Researcher: The target is a PqqD family protein from Deinococcus: MTLKDSWEAHPDVLVTDLGDELVLLDPRRGEMYSVTGAGSAAWRALPGDLAHLTGAVTAAYDVDAARAGEDLRTLLAELEARGLVWNCQTG

The starting binder is a nanobody: QVQLVESGGGLVQAGGSLRLSCAASGISVSDHTMAWYRQDPGKQRALVARITIGGIINYDDSVKGRFTISRDNAKNTVHLQMNSLKPEDTAVYYCNAADEKLGLSYWGQGTQVTVSS

In silico complex, binder last:
């Protein structure tokens, strides 16, 4: 059995696109966040697995792919802990 | 759970002073670039002051010499000392904590500063 690791934005998160910054509002908790740089490129590429999101970051920024993947894994964990994304398993 | 709680806003006469505080929990201010932003009605938030992890400080030109940002790692707080306040400083002020490695930042709920003439 293969678990498909696909991340997606939580449907209740409201996004305001300011170009070089994405403002994320979680109305469930009244909390506001921003993602910029590599984080914004990753968010814009949702939904997708880690490889897909890492590819979007390296396509947009001149960064090492292994480093980008590691940083992105950390970012996704932080976003998930805050309820902004979730890991979507498609069977 | 990350929380940033601003305090210290209020009504003050022009020429007066206020000290804004941002109490952080769920993150360490020492590991983040900390900043104060302001928001005028109908406008996007604009940077007022920023202090990086390395202690580099930047101010908007309109507040340079009047406002001072500082970080207290032991109390996990950031402050904005606002001196020589002008009516145009009237705005909602927000604390922001940015993880620059991840490109993720957190916002407080804001504190109102009102400067009367």
């Amino acid at each position: 059995m293969t678990l498909k690791d696909s991340w997606e934005a939580h449907p209740d998160v409201l996004v305001t696109d300011l170009g070089d910054e994405l403002v994320l509002l979680d109305p469930r908790r009244g909390e506001m966040y921003s993602v910029t740089g590599a984080g914004s490129a990753a968010w814009r590429a949702l939904p997708g697995d880690l490889a897909h999101l890492t590819g979007a970051v390296t396509a947009a920024y001149d960064v090492d792919a292994a480093r980008a993947g590691e940083d992105l894994r950390t970012l996704l964990a932080e976003l998930e802990a805050r309820g902004l994304v979730w890991n979507c398993q498609t069977g | 759970q990350v929380q940033l709680v601003e305090s210290g806003g209020g009504l003050v006469q022009a020429g007066g002073s206020l000290r804004l505080s941002c109490a952080a929990s769920g993150i360490s201010v020492s590991d983040h670039t900390m900043a104060w932003y302001r928001q005028d009605p109908g406008k996007q938030r604009a940077l007022v002051a920023r202090i990086t992890i390395g202690g580099i400080i930047n101010y908007d030109d309109s507040v340079k010499g009047r406002f001072t940002i500082s970080r207290d790692n032991a109390k996990n707080t950031v402050h904005l000392q606002m001196n020589s306040l002008k009516p145009e400083d009237t705005a909602v002020y927000y604390c922001n904590a940015a993880d620059e490695k991840l490109g993720l930042s957190y916002w407080g709920q804001g504190t109102q500063v009102t400067v009367s003439s």

Where do they meet?

Modeller: The structures and binding effects here all come from computation, not measurement. Numbering runs sequentially along each chain. The binder's CDR3 loop and adjoining framework lie along a target strand, with Gly103, Ser105 and Trp107 making backbone hydrogen bonds to the target's Thr36, Ser34 and Met32. Binder Tyr106 rests on Tyr33 of that strand, while binder Lys101, Leu102 and Leu104 face a target helix carrying Asp71, Thr74, Leu75 and Leu79.

Researcher: Take binder Leu102 to Lys as the first step. Is it better, worse or the same for binding?

Modeller: Much worse, by prediction. Leucine lies against the target's Thr74 and Leu75, and with lysine no reliable bound arrangement emerges. A charged side chain probably suits this greasy patch poorly, even with acidic residues nearby.

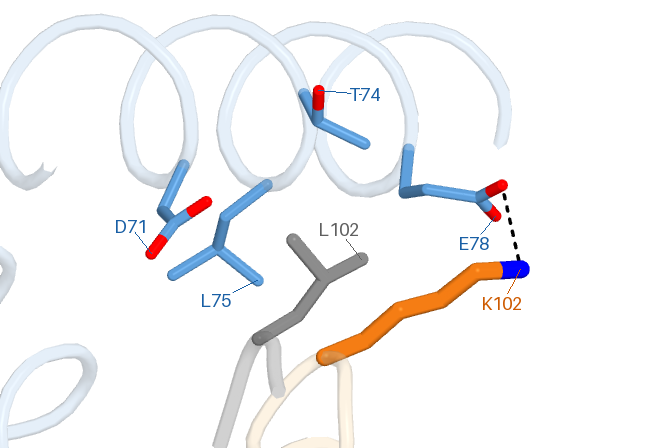
Leu102 to Lys near Asp71, Thr74, Leu75 and Glu78, with the old side chain gray, the new one orange and target residues blue. Dashes in these pictures mark polar contacts in a single prediction; the description keeps to bonds found in a majority of the models.

Researcher: Binder Lys101 to Ile together with Leu104 to Phe: good idea or bad idea?

Modeller: Bad idea; predicted binding drops sharply. Lys101 forms a salt bridge with the target's Asp71, although it sits near the like-charged Arg67, and Leu104 touches the target's Leu75 and Leu79. The variant cannot be placed with confidence. Isoleucine cannot make a salt bridge and phenylalanine needs more room, but this step cannot separate their effects.

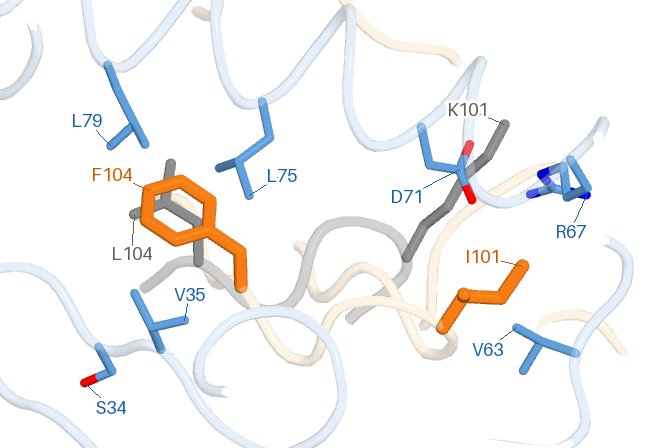
Lys101 to Ile and Leu104 to Phe, with target Arg67, Asp71, Leu75 and Leu79.

Researcher: Could binder Tyr106 to Met cost some grip on the target?

Modeller: No, the modelled grip tightens greatly. Both side chains pack against the target's Tyr33, so the contacts alone do not explain the gain. Slim, flexible methionine may settle against that ring more easily than another rigid ring can. This becomes the best design so far.

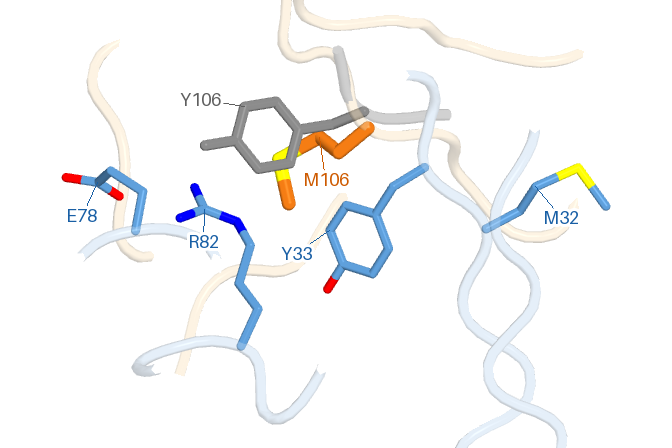
Tyr106 to Met, with target Met32, Tyr33, Glu78 and Arg82.

Researcher: With Met106 in place, is binder Ser105 to Pro favourable or unfavourable?

Modeller: Strongly unfavourable in the predictions. Ser105 pairs with the target's Ser34 backbone to backbone, and the proline variant has no dependable pose. Proline lacks an amide hydrogen and restricts the backbone's shape, so it probably disrupts the strand pairing.

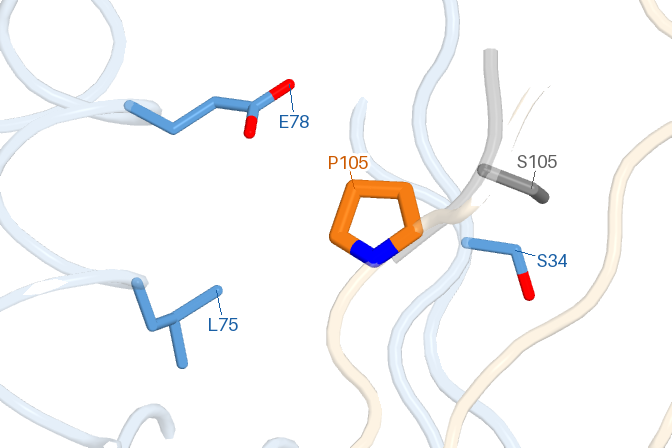
Ser105 to Pro, with target Ser34, Leu75 and Glu78.

Researcher: With binder Leu102 to Asn, does the nanobody become less sticky?

Modeller: Yes, it is expected to be far less sticky. Asparagine still touches the target's Leu75 but loses Thr74. Binder Lys101 also no longer sits close to the target's Arg67, but any relief from repulsion is not enough. A polar amide is probably a poor replacement for leucine's hydrocarbon surface.

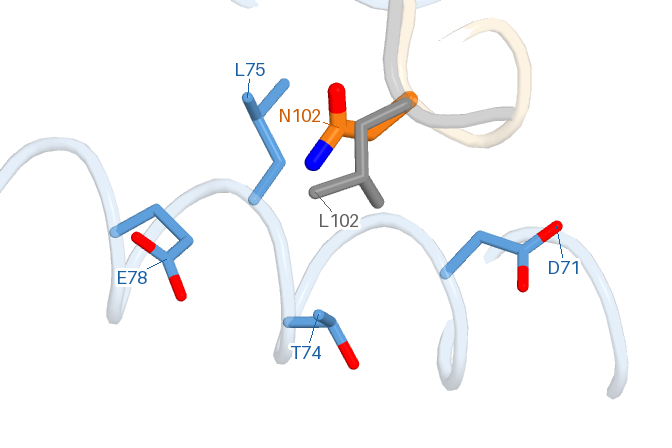
Leu102 to Asn, with target Asp71, Thr74, Leu75 and Glu78.

Researcher: Is binder Leu104 to Ile better, worse or the same as the best design so far?

Modeller: Worse, as modelled. Leucine reaches both Leu75 and Leu79 on the target helix, whereas isoleucine keeps only Leu75. Again binder Lys101 ends up clear of the target's Arg67. The isomers are similarly hydrophobic, so shape is the likely issue: isoleucine branches nearer the backbone and seems to reach less deeply.

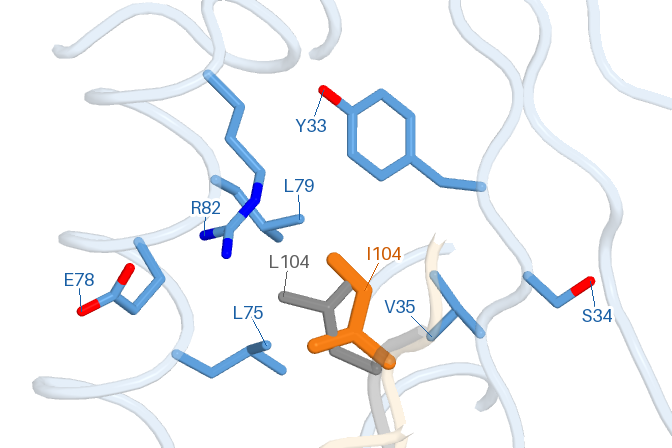
Leu104 to Ile, with target Tyr33, Leu75 and Leu79.

Researcher: Good idea or bad idea to change binder Met106 to Phe?

Modeller: Bad idea, with a large fall in computed binding. Phenylalanine keeps methionine's contact with the target's Tyr33 and adds Arg82, so touching more does not mean fitting better. It resembles the original tyrosine without the hydroxyl, which suggests the ring itself is the difficulty.

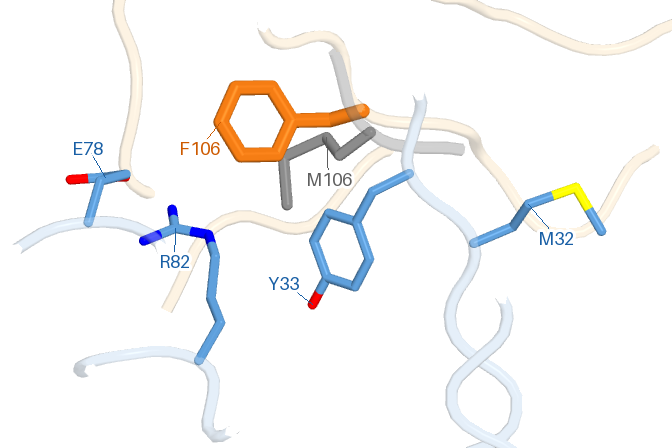
Met106 to Phe, with target Met32, Tyr33, Glu78 and Arg82.

Researcher: Could binder Leu104 to Gln weaken the hold?

Modeller: Yes, the predicted hold loosens a great deal. Leucine's packing against the target's Leu75 and Leu79 gives way to an uncertain pose. Glutamine's amide is costly to bury without hydrogen-bonding partners, and those leucine side chains offer none, which may explain the loss.

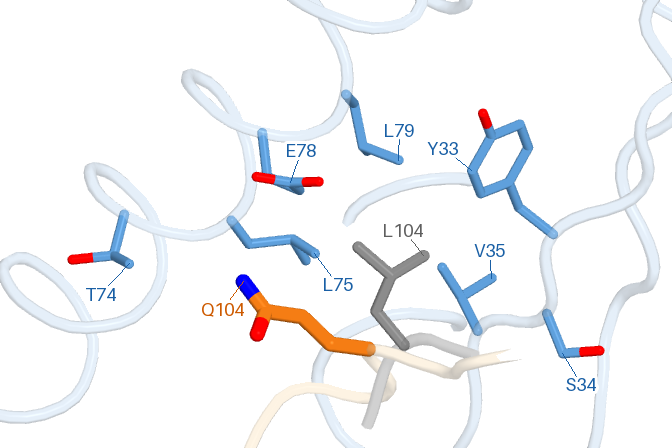
Leu104 to Gln, with target Tyr33, Val35, Leu75 and Leu79.

Researcher: Is binder Met106 to Trp a favourable or unfavourable substitution?

Modeller: It is predicted to be very unfavourable. Methionine lies against the target's Tyr33, but tryptophan yields no trustworthy placement from which to read contacts. Its bulk fits the suspicion that this position accommodates rings poorly. Met106 stays.

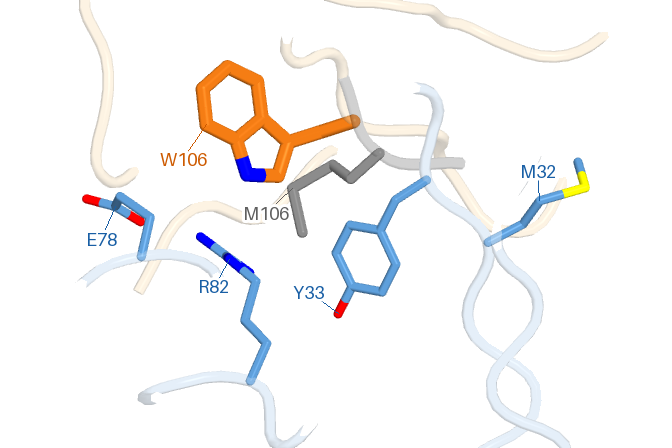
Met106 to Trp, with target Met32, Tyr33, Glu78 and Arg82.

Researcher: Does binder Lys101 to Arg make it less sticky?

Modeller: No, the prediction is that it becomes stickier. In the Met106 design, Lys101 sits near the target's Arg67 without the salt bridge seen at the start. Arginine forms that bridge to the target's Asp71, and the close approach to Arg67 disappears. The charge is unchanged, so its longer reach and broad guanidinium group probably matter. Arg101 joins Met106 in the best design so far.

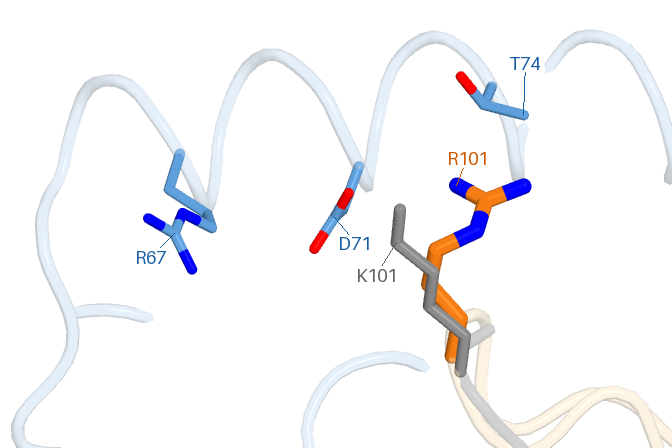
Lys101 to Arg, with target Arg67, Asp71 and Thr74.

Researcher: Now that Arg101 is present, is binder Met106 to Trp better, worse or the same?

Modeller: Far worse in the predictions. This time tryptophan has a defined position, touching the target's Arg82 as well as methionine's partner Tyr33, and binder Arg45 gains a salt bridge with the target's Glu21. As with phenylalanine, the added contacts do not explain the outcome; the large ring may force an awkward fit.

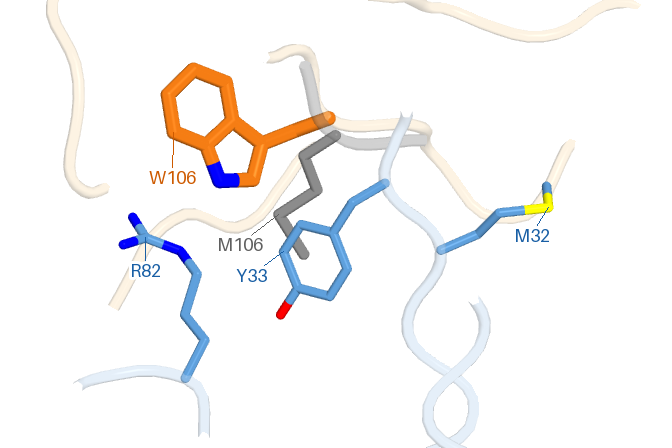
Met106 to Trp, with target Met32, Tyr33 and Arg82.

Researcher: What about binder Leu102 to Phe, good idea or bad?

Modeller: Bad; expected binding falls steeply. Phenylalanine meets the target's Thr74 and Leu75 just as leucine does, but neighbouring binder Arg101 loses its salt bridge to the target's Asp71. The larger side chain may nudge the loop out of position. Being hydrophobic is apparently not sufficient here.

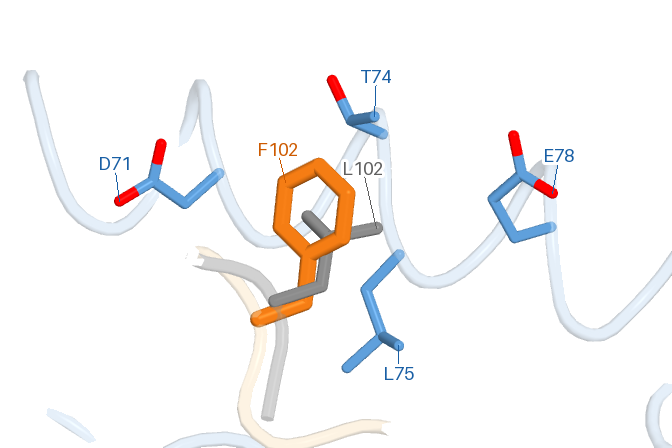
Leu102 to Phe, with target Asp71, Thr74, Leu75 and Glu78.

Researcher: Could binder Ser105 to Ala plus Met106 to Ala cost some grip?

Modeller: Yes, the computed grip loosens. Ala105 keeps the backbone bond to the target's Ser34, and Ala106 still touches the target's Tyr33. The pair gives up serine's hydroxyl and most of methionine's packing surface. Either could matter, and this step does not tell them apart.

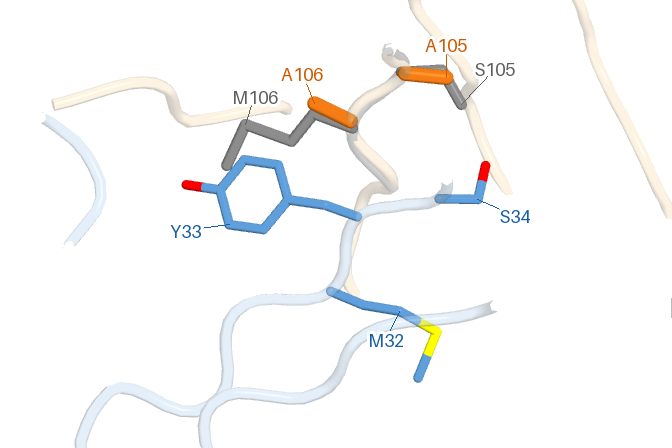
Ser105 to Ala and Met106 to Ala, with target Met32, Tyr33 and Ser34.

Researcher: Is binder Ile27 to Val, in CDR1, favourable or unfavourable?

Modeller: Neither; it looks neutral in the predictions. Neither side chain makes lasting contact with the target. A hydrogen bond from binder Gln1 to the target's Glu31 disappears at little apparent cost, suggesting it is dispensable. The best design so far keeps Ile27.

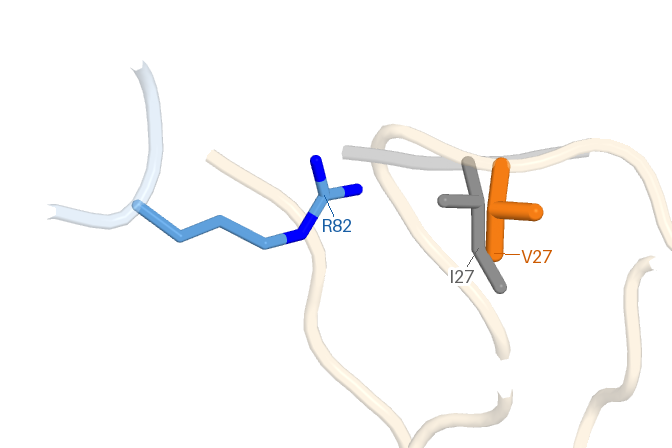
Ile27 to Val, with target Arg82.

Researcher: With binder Ser105 to Ile, is there any loss of stickiness?

Modeller: Yes, it is modelled as less sticky. Isoleucine preserves the backbone hydrogen bond with the target's Ser34 and also packs against that residue, so no lost contact accounts for the decline. Small, polar serine may simply suit these surroundings better, since no replacement tried here offers a hydroxyl.

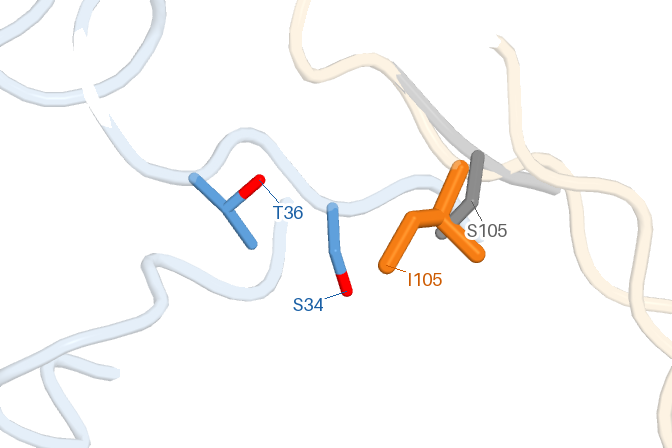
Ser105 to Ile, with target Ser34 and Thr36.

Researcher: Is binder Thr52 to Asp together with Leu104 to Phe better, worse or the same?

Modeller: Better, by prediction, and both are carried forward. Position 52, in CDR2, has no persistent target contact as either residue. Leu104 in this design touches the target's Tyr33 and Leu75; phenylalanine keeps those and adds Glu78, Leu79 and Arg82. Fuller packing between strand and helix is a plausible explanation, but neither substitution is tested alone. Phe104 also appears in the poorly performing variant with Ile101, so its value may depend on its neighbours.

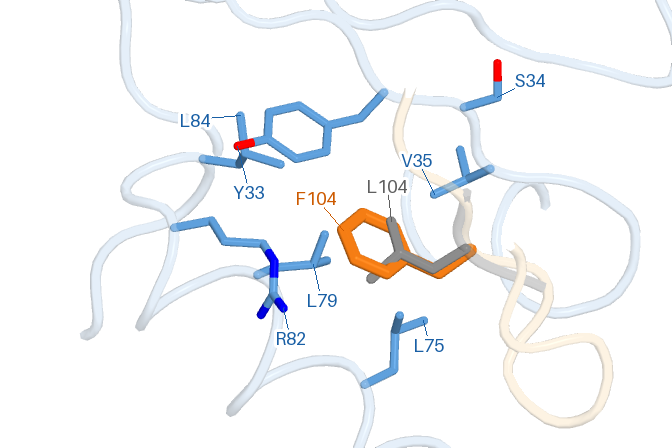
Leu104 to Phe, with target Tyr33, Val35, Leu75, Leu79, Arg82 and Leu84.

Researcher: Which design is best overall?

Modeller: The one combining Thr52 to Asp, Lys101 to Arg, Leu104 to Phe and Tyr106 to Met: QVQLVESGGGLVQAGGSLRLSCAASGISVSDHTMAWYRQDPGKQRALVARIDIGGIINYDDSVKGRFTISRDNAKNTVHLQMNSLKPEDTAVYYCNAADERLGFSMWGQGTQVTVSS

Its interface is modelled with confidence, and it is predicted to bind far better than the starting nanobody.

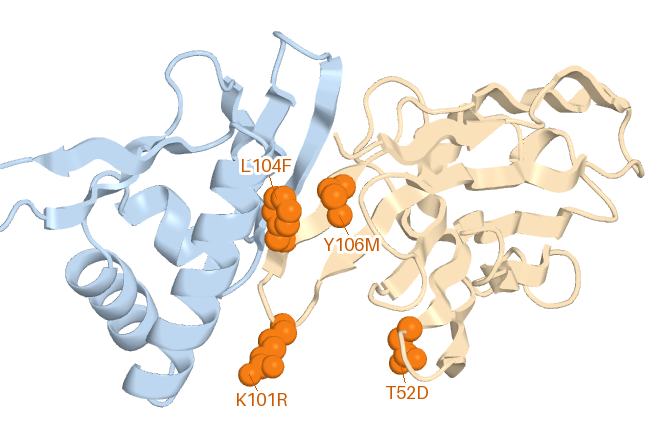
The whole final complex, with the target pale blue, the binder pale orange and side chains that differ from the start as orange spheres.

Researcher: What does this target want from a binder?

Modeller: The predictions favour a binder that pairs with the target's strand while packing against the adjacent helix. Binder Gly103, Ser105 and Trp107 supply the backbone bonds to Thr36, Ser34 and Met32, and Trp107 also packs against Met32 and Tyr33. Serine is preferred at 105, where isoleucine is weaker and proline especially costly.

Along the helix, they favour arginine at binder position 101 to pair with the target's Asp71, and leucine at 102 against Thr74 and Leu75, rather than lysine, asparagine or phenylalanine. Position 104 appears to need a hydrophobic side chain that reaches well between strand and helix: leucine, or phenylalanine alongside Arg101 and Asp52, with isoleucine and glutamine disfavoured. At 106, they favour flexible methionine against the target's Tyr33 and argue against aromatic rings, even those that touch more of the target.